# Redesigning a minibinder against an SCP domain-containing protein

The binder covers a long, two-part surface on an SCP domain-containing protein from the ananassae subgroup of fruit flies. One part is a largely hydrophobic helix at the target's C-terminus. The other is a more polar patch assembled from neighbouring helices and loops.

Target sequence: MNWMGFIFAAILCLYQYQVATGEGEEESLQEHNRLRSLHGCPALKLSASLSKGCAEYAQELAENEKFEHSDHQGKYGENLYYTSSDPKKCVQDWYDEIKDYDFNKPEFSAKTGHFTAVVWKSSTEMGHGQAKSKSGNTYVVARYTPAGNMAGQFEKNVPRVVGHSGAGINDVRIGLLASIFILMHILL

Starting binder, a helical protein of 94 residues: SLKKRVMKLLFMLRIEAIFAIEYLEEELESDEARYEVLEYLKKNGNDVDEKLKKDIKKNIEEIKEFIEDLKKLIEIIMKIREIMEKIFEIIEKQ

Predicted structure:
């Protein structure tokens, strides 16, 4: 009987699943969503098709050692990054362009285009891919749909940092006291 | 039985306090991140909403204090549980 063959096939399927999940993809999503939450923007979801395209383009950039945007014709937003060191800072470095963004004059600028793409409120999906060149540089590609950085839409899609929008601390206190009171009545 | 109900109540009260702490710790982390971004903007010469920054800092301090109060509540619940265990042991030996 082929129990060993079945186990081998299951291990191979798990390996293929792990290989298909892009390197750094979940970390990139978590960082995007952390930073987006500071501006009250909805969380992004990963798109396997966007991530596949990101990985393919990152490989192309790394093989050719060229740092240039794809010809995407507005189909998606795109952020590029490369580093000779740890690519984990990628999303934060994109976001840090916020220091140059004028919230009183919301518009595109080459100095802030990565930041505005990260926090673009109406974007709902993202992809992430990265590849390392032979010279040791890591190329990172992120893509977003719907595309951000649309002229005339910055005020709505790039909000300021927001205060806490959840329940206030007193509401949590009241909720906890109510729960305690209810538990005492049910159990006693 | 009264013993079973009292012990279940103390257990559930402890669990509610633990969940409240976990919720507040997430809110604290988020507020600390917002405060750090506003500090970063100010350090780099950007105009920042000082009222928002002050309100966030106040909320951070209040969350920290509430978390400490909940930790004290958990300690009290655990002491009460120990006392009730001893009381029920005495009653059961009678």
């Amino acid at each position: 009987m082929n129990w060993m063959g079945f186990i081998f096939a299951a291990i191979l399927c798990l390996y293929q699943y792990q290989v298909a999940t892009g390197e750094g993809e979940e970390e990139s999503l978590q960082e995007h969503n952390r930073l987006r939450s500071l501006h009250g923007c909805p969380a992004l979801k990963l798109s396997a098709s966007l991530s596949k395209g990101c990985a393919e383009y990152a490989q192309e950039l790394a093989e050719n050692e060229k740092f240039e945007h794809s010809d995407h014709q507005g189909k998606y937003g795109e952020n590029l990054y490369y580093t000779s060191s740890d690519p984990k800072k990628c999303v934060q470095d994109w976001y840090d362009e916020i220091k140059d963004y004028d919230f009183n004059k919301p518009e595109f600028s080459a100095k802030t285009g990565h930041f505005t793409a990260v926090v673009w409120k109406s974007s709902t999906e993202m992809g992430h891919g990265q590849a390392k060149s032979k010279s040791g540089n890591t190329y990172v590609v992120a893509r977003y749909t719907p595309a951000g950085n649309m002229a005339g839409q910055f005020e709505k899609n790039v909000p300021r940092v927001v205060g806490h929008s959840g329940a206030g601390i007193n509401d949590v206190r009241i909720g906890l006291l109510a729960s305690i009171f209810i538990l005492m009545h049910i159990l006693l | 039985s009264l013993k079973k109900r009292v012990m279940k109540l103390l257990f559930m009260l402890r669990i509610e306090a633990i969940f409240a702490i976990e919720y507040l710790e997430e809110e604290l982390e988020s507020d600390e991140a917002r405060y750090e971004v506003l500090e970063y903007l100010k350090k780099n010469g950007n105009d920042v909403d000082e009222k928002l920054k002050k309100d966030i800092k106040k909320n951070i301090e209040e969350i920290k204090e509430f978390i400490e109060d909940l930790k004290k509540l958990i300690e009290i619940i655990m002491k009460i549980r120990e006392i009730m265990e001893k009381i029920f042991e005495i009653i059961e030996k009678q």

All structures and binding changes described here are predictions of a computational model, not experimental observations. Each round makes substitutions in the current lead, initially the starting binder, and compares the variant with it.

## Round 1: Leu52Tyr/Phe66Gln

Leu52Tyr/Phe66Gln is predicted to be deleterious. In the binder's second helix, Tyr52 keeps leucine's contact with target Val162 and adds backbone hydrogen bonds. Phe66 lies against target Ile169, Val172 and Arg173, whereas glutamine gives up packing on the first two and hydrogen-bonds to nearby backbone. The new polar contacts may not repay the lost hydrophobic burial. The lead is unchanged.

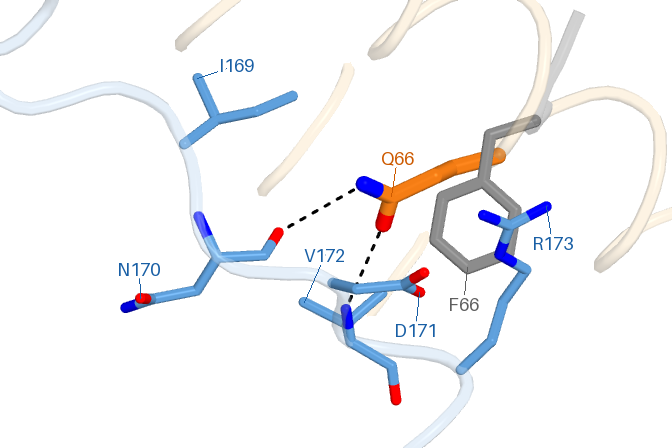
Phe66Gln near target Ile169, Val172 and Arg173, with the old side chain gray, the new one orange and target residues blue. In every panel, a dashed line is a polar contact in that particular model; the text follows the consensus of the predictions, so the two can differ.

## Round 2: Glu27Gln/Arg34Phe

Glu27Gln/Arg34Phe comes out behind in the prediction and is dropped. In the lead's first helix, Glu27 hydrogen-bonds to target His164, and Arg34 to the backbone of target Ser37 and Val162. Phenylalanine's side chain cannot make such bonds, a plausible cause, but the model cannot place this variant reliably.

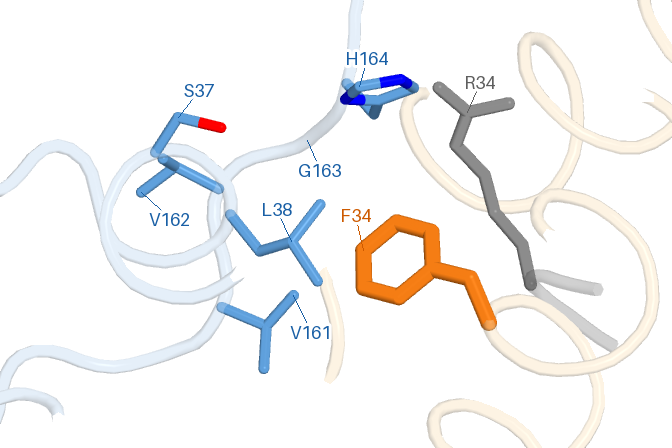
Arg34Phe beside target Ser37, Leu38 and Val162.

## Round 3: Asp31Phe/Arg34Leu

With Asp31Phe/Arg34Leu, predicted binding is sharply reduced, and the lead stands. Binder Asp31 only grazes target His164, while leucine removes the hydrogen-bonding group of binder Arg34. The binding geometry is again uncertain, although the shared loss of arginine is suggestive.

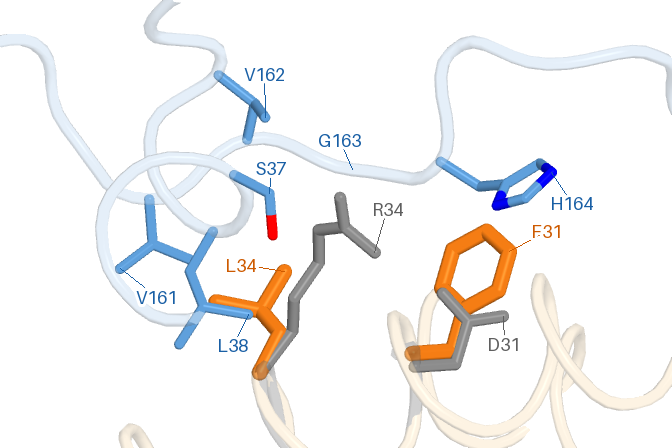
Arg34Leu and Asp31Phe, laid onto the earlier design's pose, near target Ser37, Val162 and His164.

## Round 4: Ala20Leu/Glu62Leu

Ala20Leu/Glu62Leu is predicted to be neutral and is not kept. Binder Leu20 reaches target Val172 and Leu176, where alanine has no lasting contact, and Leu62 firms up a marginal contact with target Ile169. Binder Tyr23 loses Val172, however, so packing may simply be redistributed.

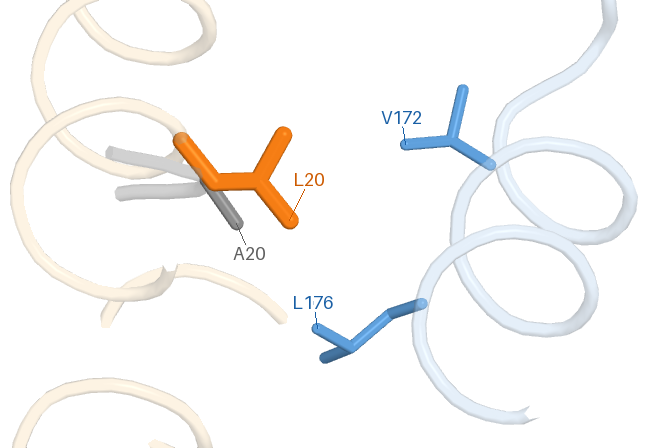
Ala20Leu with target Val172 and Leu176.

## Round 5: Leu13Ile/Ala17Phe

Leu13Ile/Ala17Phe comes out ahead in the prediction and becomes the current lead. Both positions face the target's C-terminal helix. Ile13 preserves leucine's contact with target Ile180. Ala17 scarcely reaches target Leu176, but phenylalanine spans both Leu176 and Ile180. Covering this hydrophobic surface probably explains the gain, although neither substitution is tested alone.

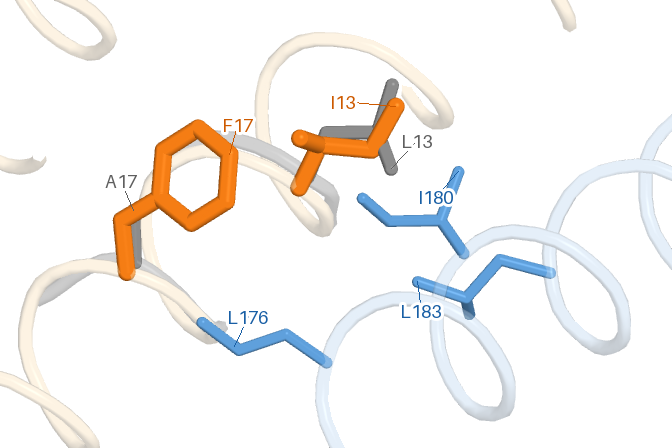
Leu13Ile and Ala17Phe facing target Leu176, Ile180 and Leu183.

## Round 6: Arg34Ser/Asn44Leu

Arg34Ser/Asn44Leu is predicted to be strongly deleterious and is discarded. Serine is probably too short to reproduce the backbone hydrogen bonds of binder Arg34, and leucine replaces an asparagine resting on target Lys99. With no dependable model of the complex, the new contacts are unknown.

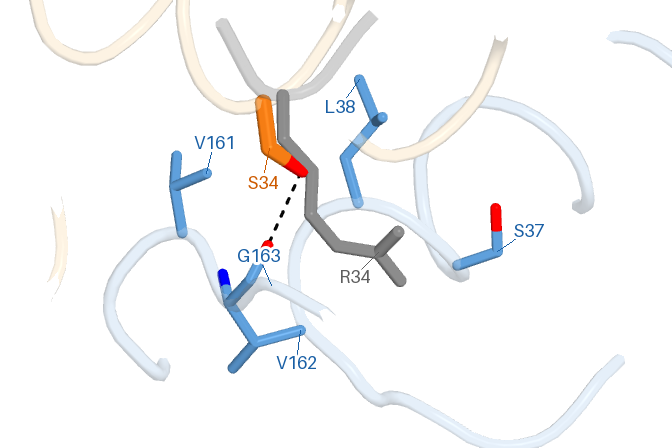
Arg34Ser near target Ser37, Leu38 and Val162.

## Round 7: Val6Met/Phe66Ile

Val6Met/Phe66Ile falls far behind in the prediction, leaving the lead in place. Binder position 6 remains peripheral. Ile66 retains target Arg173 but loses Ile169 and Val172, suggesting that hydrophobicity cannot replace the ring's reach. Binder Arg5 and Lys8 also lose target Leu187, so the disturbance extends along the interface.

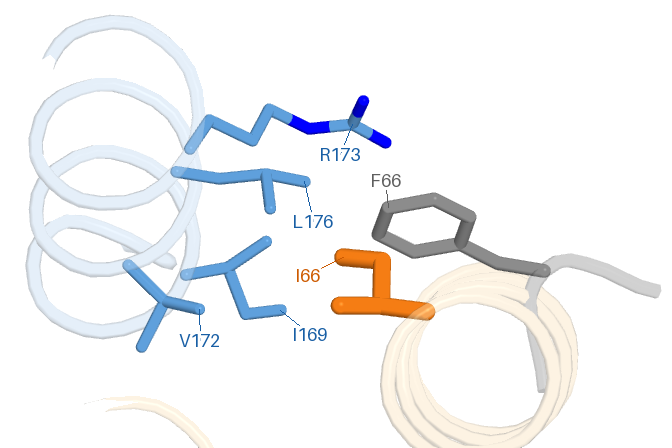
Phe66Ile with target Ile169, Val172 and Arg173.

## Round 8: Lys8Leu/Leu24Phe/Asn46Arg/Glu62Asp

Predicted binding is improved by Lys8Leu/Leu24Phe/Asn46Arg/Glu62Asp, and all four are carried forward. Binder Phe24 extends leucine's contact with target Val172 to Gly168 and Ile169. Leu8 offers target Leu187 a nonpolar partner in place of lysine. In the binder's loop, Arg46 gives up asparagine's hydrogen bond to the backbone of target Lys99, while position 62 stays marginal. Better hydrophobic packing is the likeliest explanation, but individual contributions cannot be separated.

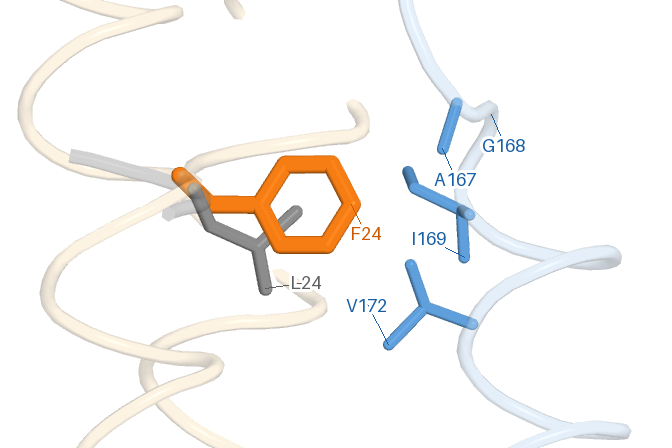
Leu24Phe against target Gly168, Ile169 and Val172.

## Round 9: Glu27Ala/Val37Tyr

Glu27Ala/Val37Tyr greatly reduces predicted binding and is rejected. Alanine removes the group that hydrogen-bonds to target His164. Binder Val37 fits against target Tyr95 and Val161, where tyrosine may be too bulky. This remains conjecture, because the model settles on no convincing arrangement.

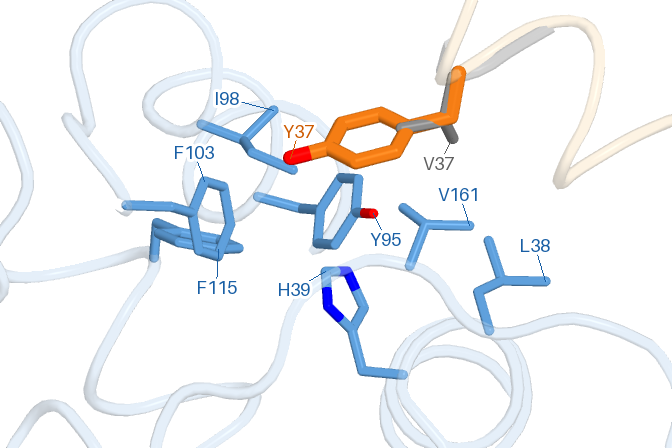
Val37Tyr, laid onto the earlier design's pose, among target Leu38, Tyr95, Ile98 and Val161.

## Round 10: Glu16Leu/Glu27Arg

Glu16Leu/Glu27Arg is predicted to be beneficial and gives a new lead. Binder Leu16 replaces a hydrogen bond to target Ser179 with packing, which may suit the nonpolar surroundings better than a charge does. Arg27 loses glutamate's hydrogen bond to target His164 but still rests on it, and bonds to the backbone of target Ala167. Binder Arg34 also gains contact with target Gly163 and His164. Either substitution could account for the gain.

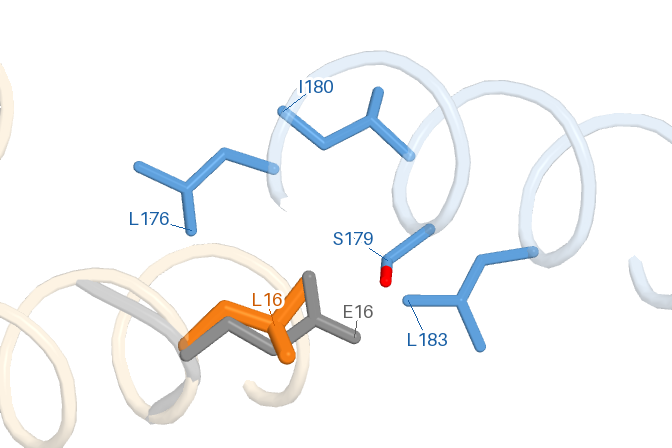
Glu16Leu near target Leu176, Ser179, Ile180 and Leu183.

## Round 11: Ile13Met/Phe17Leu/Arg34Lys/Arg46Met

Ile13Met/Phe17Leu/Arg34Lys/Arg46Met comes out behind in the prediction and is set aside. Binder Met13 keeps target Ile180, but Leu17 no longer reaches it. Lys34 preserves the charge and the bond to target Val162, yet loses the bond to Ser37. Met46 cannot make the backbone hydrogen bonds that Arg46 forms with target Lys99 and Asp100 in the current lead. Any of these losses could contribute.

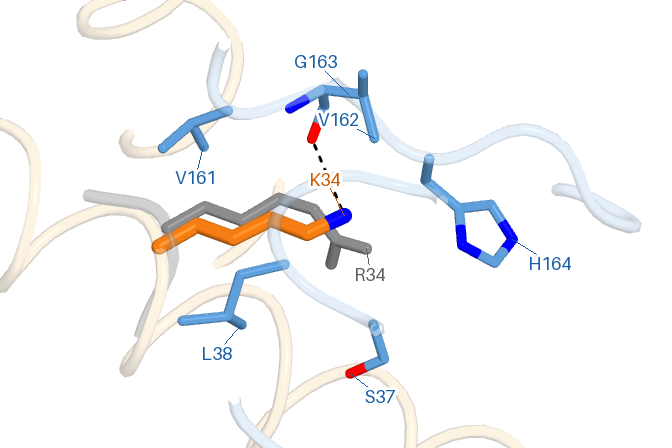
Arg34Lys with target Ser37, Leu38 and Val162.

## Round 12: Tyr40Phe/Arg46Lys

Predicted binding is essentially unchanged by Tyr40Phe/Arg46Lys, so the lead is retained. Binder Phe40 loses tyrosine's hydrogen bond to the backbone of target Asp96 but still covers Asp96, Ile98 and Lys99. Lys46 stays against target Asp100 without arginine's backbone bonds. These hydrogen bonds appear dispensable, perhaps because water can replace them.

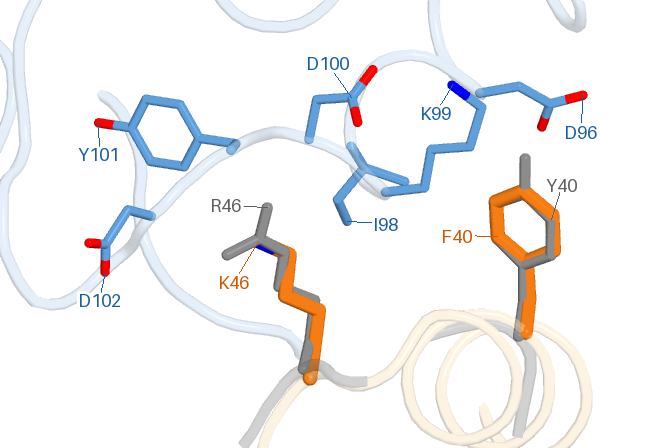
Tyr40Phe and Arg46Lys along target Asp96, Ile98, Lys99 and Asp100.

## Round 13: Leu2Ser/Leu9Ile/Leu16Gln/Phe66Ser

Leu2Ser/Leu9Ile/Leu16Gln/Phe66Ser is predicted to be deleterious and is not adopted. Binder Ser2 gives up only a glancing contact, but Ile9 loses target Leu183, Gln16 loosens from Ser179, and Ser66 hardly reaches Ile169 or Arg173. Thinner packing at several sites probably adds up.

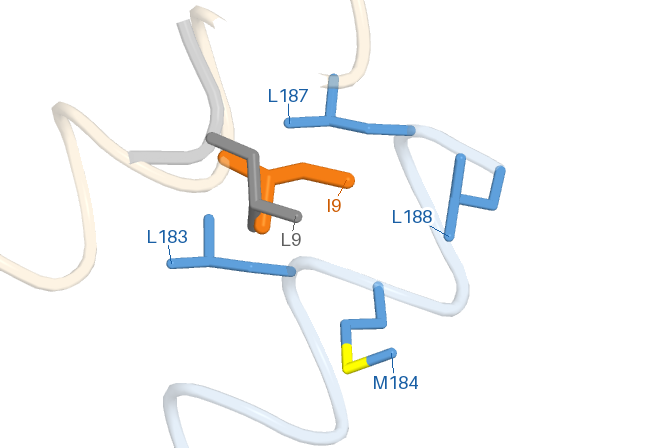
Leu9Ile facing target Leu183, Met184, Leu187 and Leu188.

## Round 14: Met7Phe/Ala33Asp

Met7Phe/Ala33Asp comes out level in the prediction, and the lead stays. Binder position 7 has no consistent target contact with either residue. Asp33 keeps alanine's contact with target Leu38 and adds a salt bridge to the target's own Arg34. The cost of desolvating the charges may cancel their attraction.

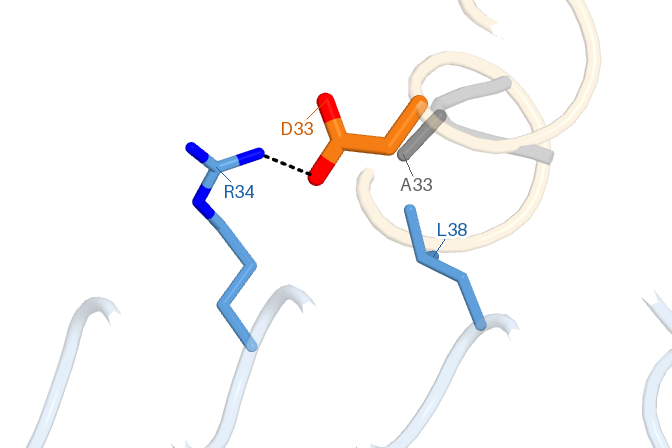
Ala33Asp beside target Arg34 and Leu38.

## Round 15: Ile13Arg/Arg27Lys/Arg34Thr/Ile63Tyr

Ile13Arg/Arg27Lys/Arg34Thr/Ile63Tyr is predicted to be strongly deleterious and is abandoned. Binder Arg13 brings charge to a hydrophobic face and loses target Ile180. Lys27 and Thr34 lose backbone hydrogen bonds to target Ala167 and Ser37, respectively. Tyr63 gains one to target Ser165 and packs against Ile169, apparently too little to compensate.

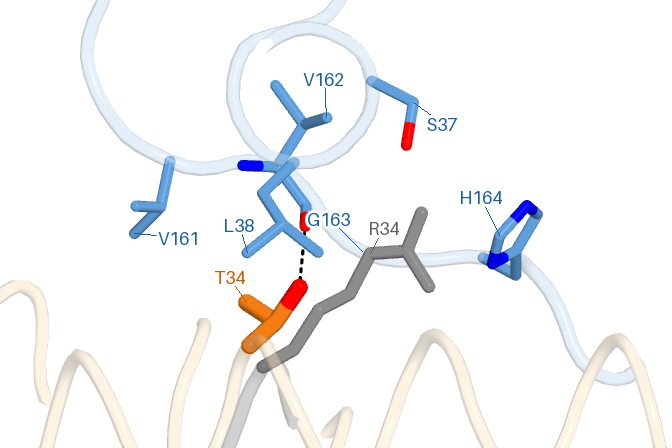
Arg34Thr near target Ser37, Val161 and Val162.

## Round 16: Ile15Gln/Ala33Asp

Ile15Gln/Ala33Asp is predicted to be neutral and is not carried forward. Neither residue at binder position 15 engages the target steadily, and Asp33 again pairs with target Arg34. Seen with two different companion substitutions, this salt bridge seems to offer no net advantage.

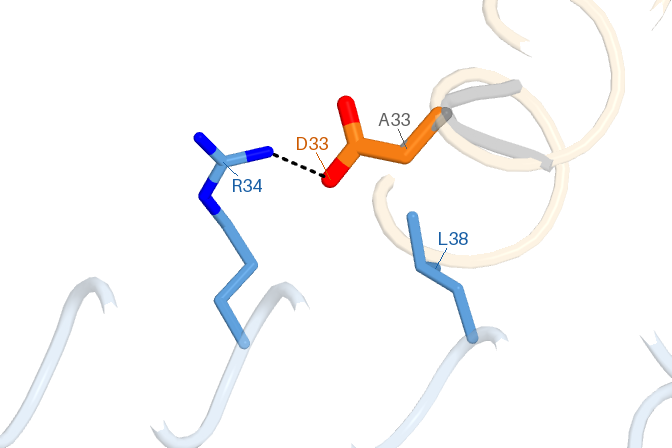
Ala33Asp with target Arg34 and Leu38.

## Round 17: Leu9Met/Val37Ala

With Leu9Met/Val37Ala, predicted binding is greatly reduced, and the lead holds. Binder Met9, like isoleucine earlier, loses target Leu183. Ala37 pulls back from target Tyr95 and Val161, probably leaving a gap. Alongside the tyrosine variant, this suggests that position 37 needs an intermediate size, though both results involve a second substitution.

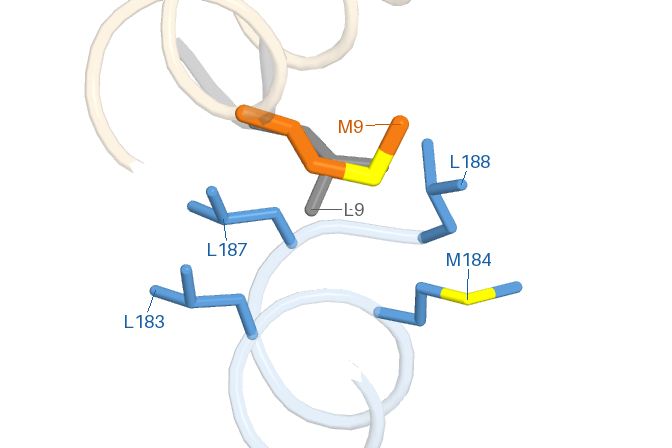
Leu9Met against target Leu183, Met184, Leu187 and Leu188.

## The resulting design

The best design is the lead from round 10, which carries Lys8Leu/Leu13Ile/Glu16Leu/Ala17Phe/Leu24Phe/Glu27Arg/Asn46Arg/Glu62Asp. It comes out far ahead of the starting binder in the prediction, with a confidently modelled interface.

Final sequence: SLKKRVMLLLFMIRILFIFAIEYFEERLESDEARYEVLEYLKKNGRDVDEKLKKDIKKNIEDIKEFIEDLKKLIEIIMKIREIMEKIFEIIEKQ

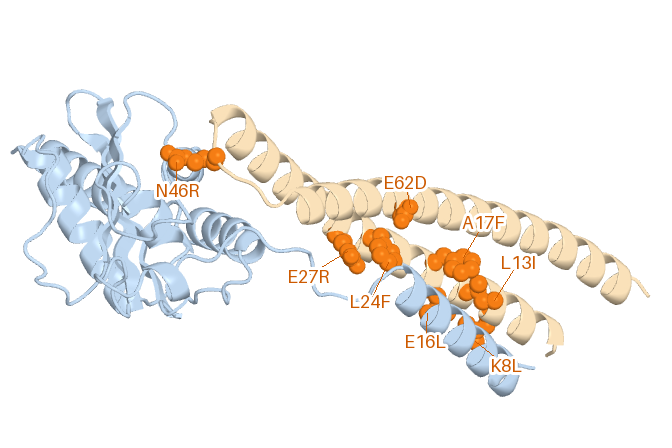
The whole final complex, with the target pale blue, the binder pale orange and side chains that differ from the start as orange spheres.

## What this target wants from a binder

Along the target's C-terminal helix, the predictions favor continuous hydrophobic cover: binder Leu8 and Leu9 around target Leu187, Met12 on Leu183, Ile13 and Leu16 by Ile180 and Ser179, and Phe17 across Leu176 and Ile180. Aromatic rings at binder positions 24 and 66 suit the region around target Ile169.

On the polar patch, they favor long hydrogen-bond donors that reach the target's backbone: binder Arg27 to Ala167, and binder Arg34 to Ser37 and Val162. Compact Val37 fits against target Tyr95 and Val161. Binder position 40 accepts tyrosine or phenylalanine, and position 46 arginine or lysine.

The predictions argue against replacing binder Leu9, Arg34, Val37 or Phe66, since every variant that does so falls behind, though always with other substitutions present. Charge facing the hydrophobic helix also looks best avoided, and an added salt bridge to target Arg34 brings no predicted benefit.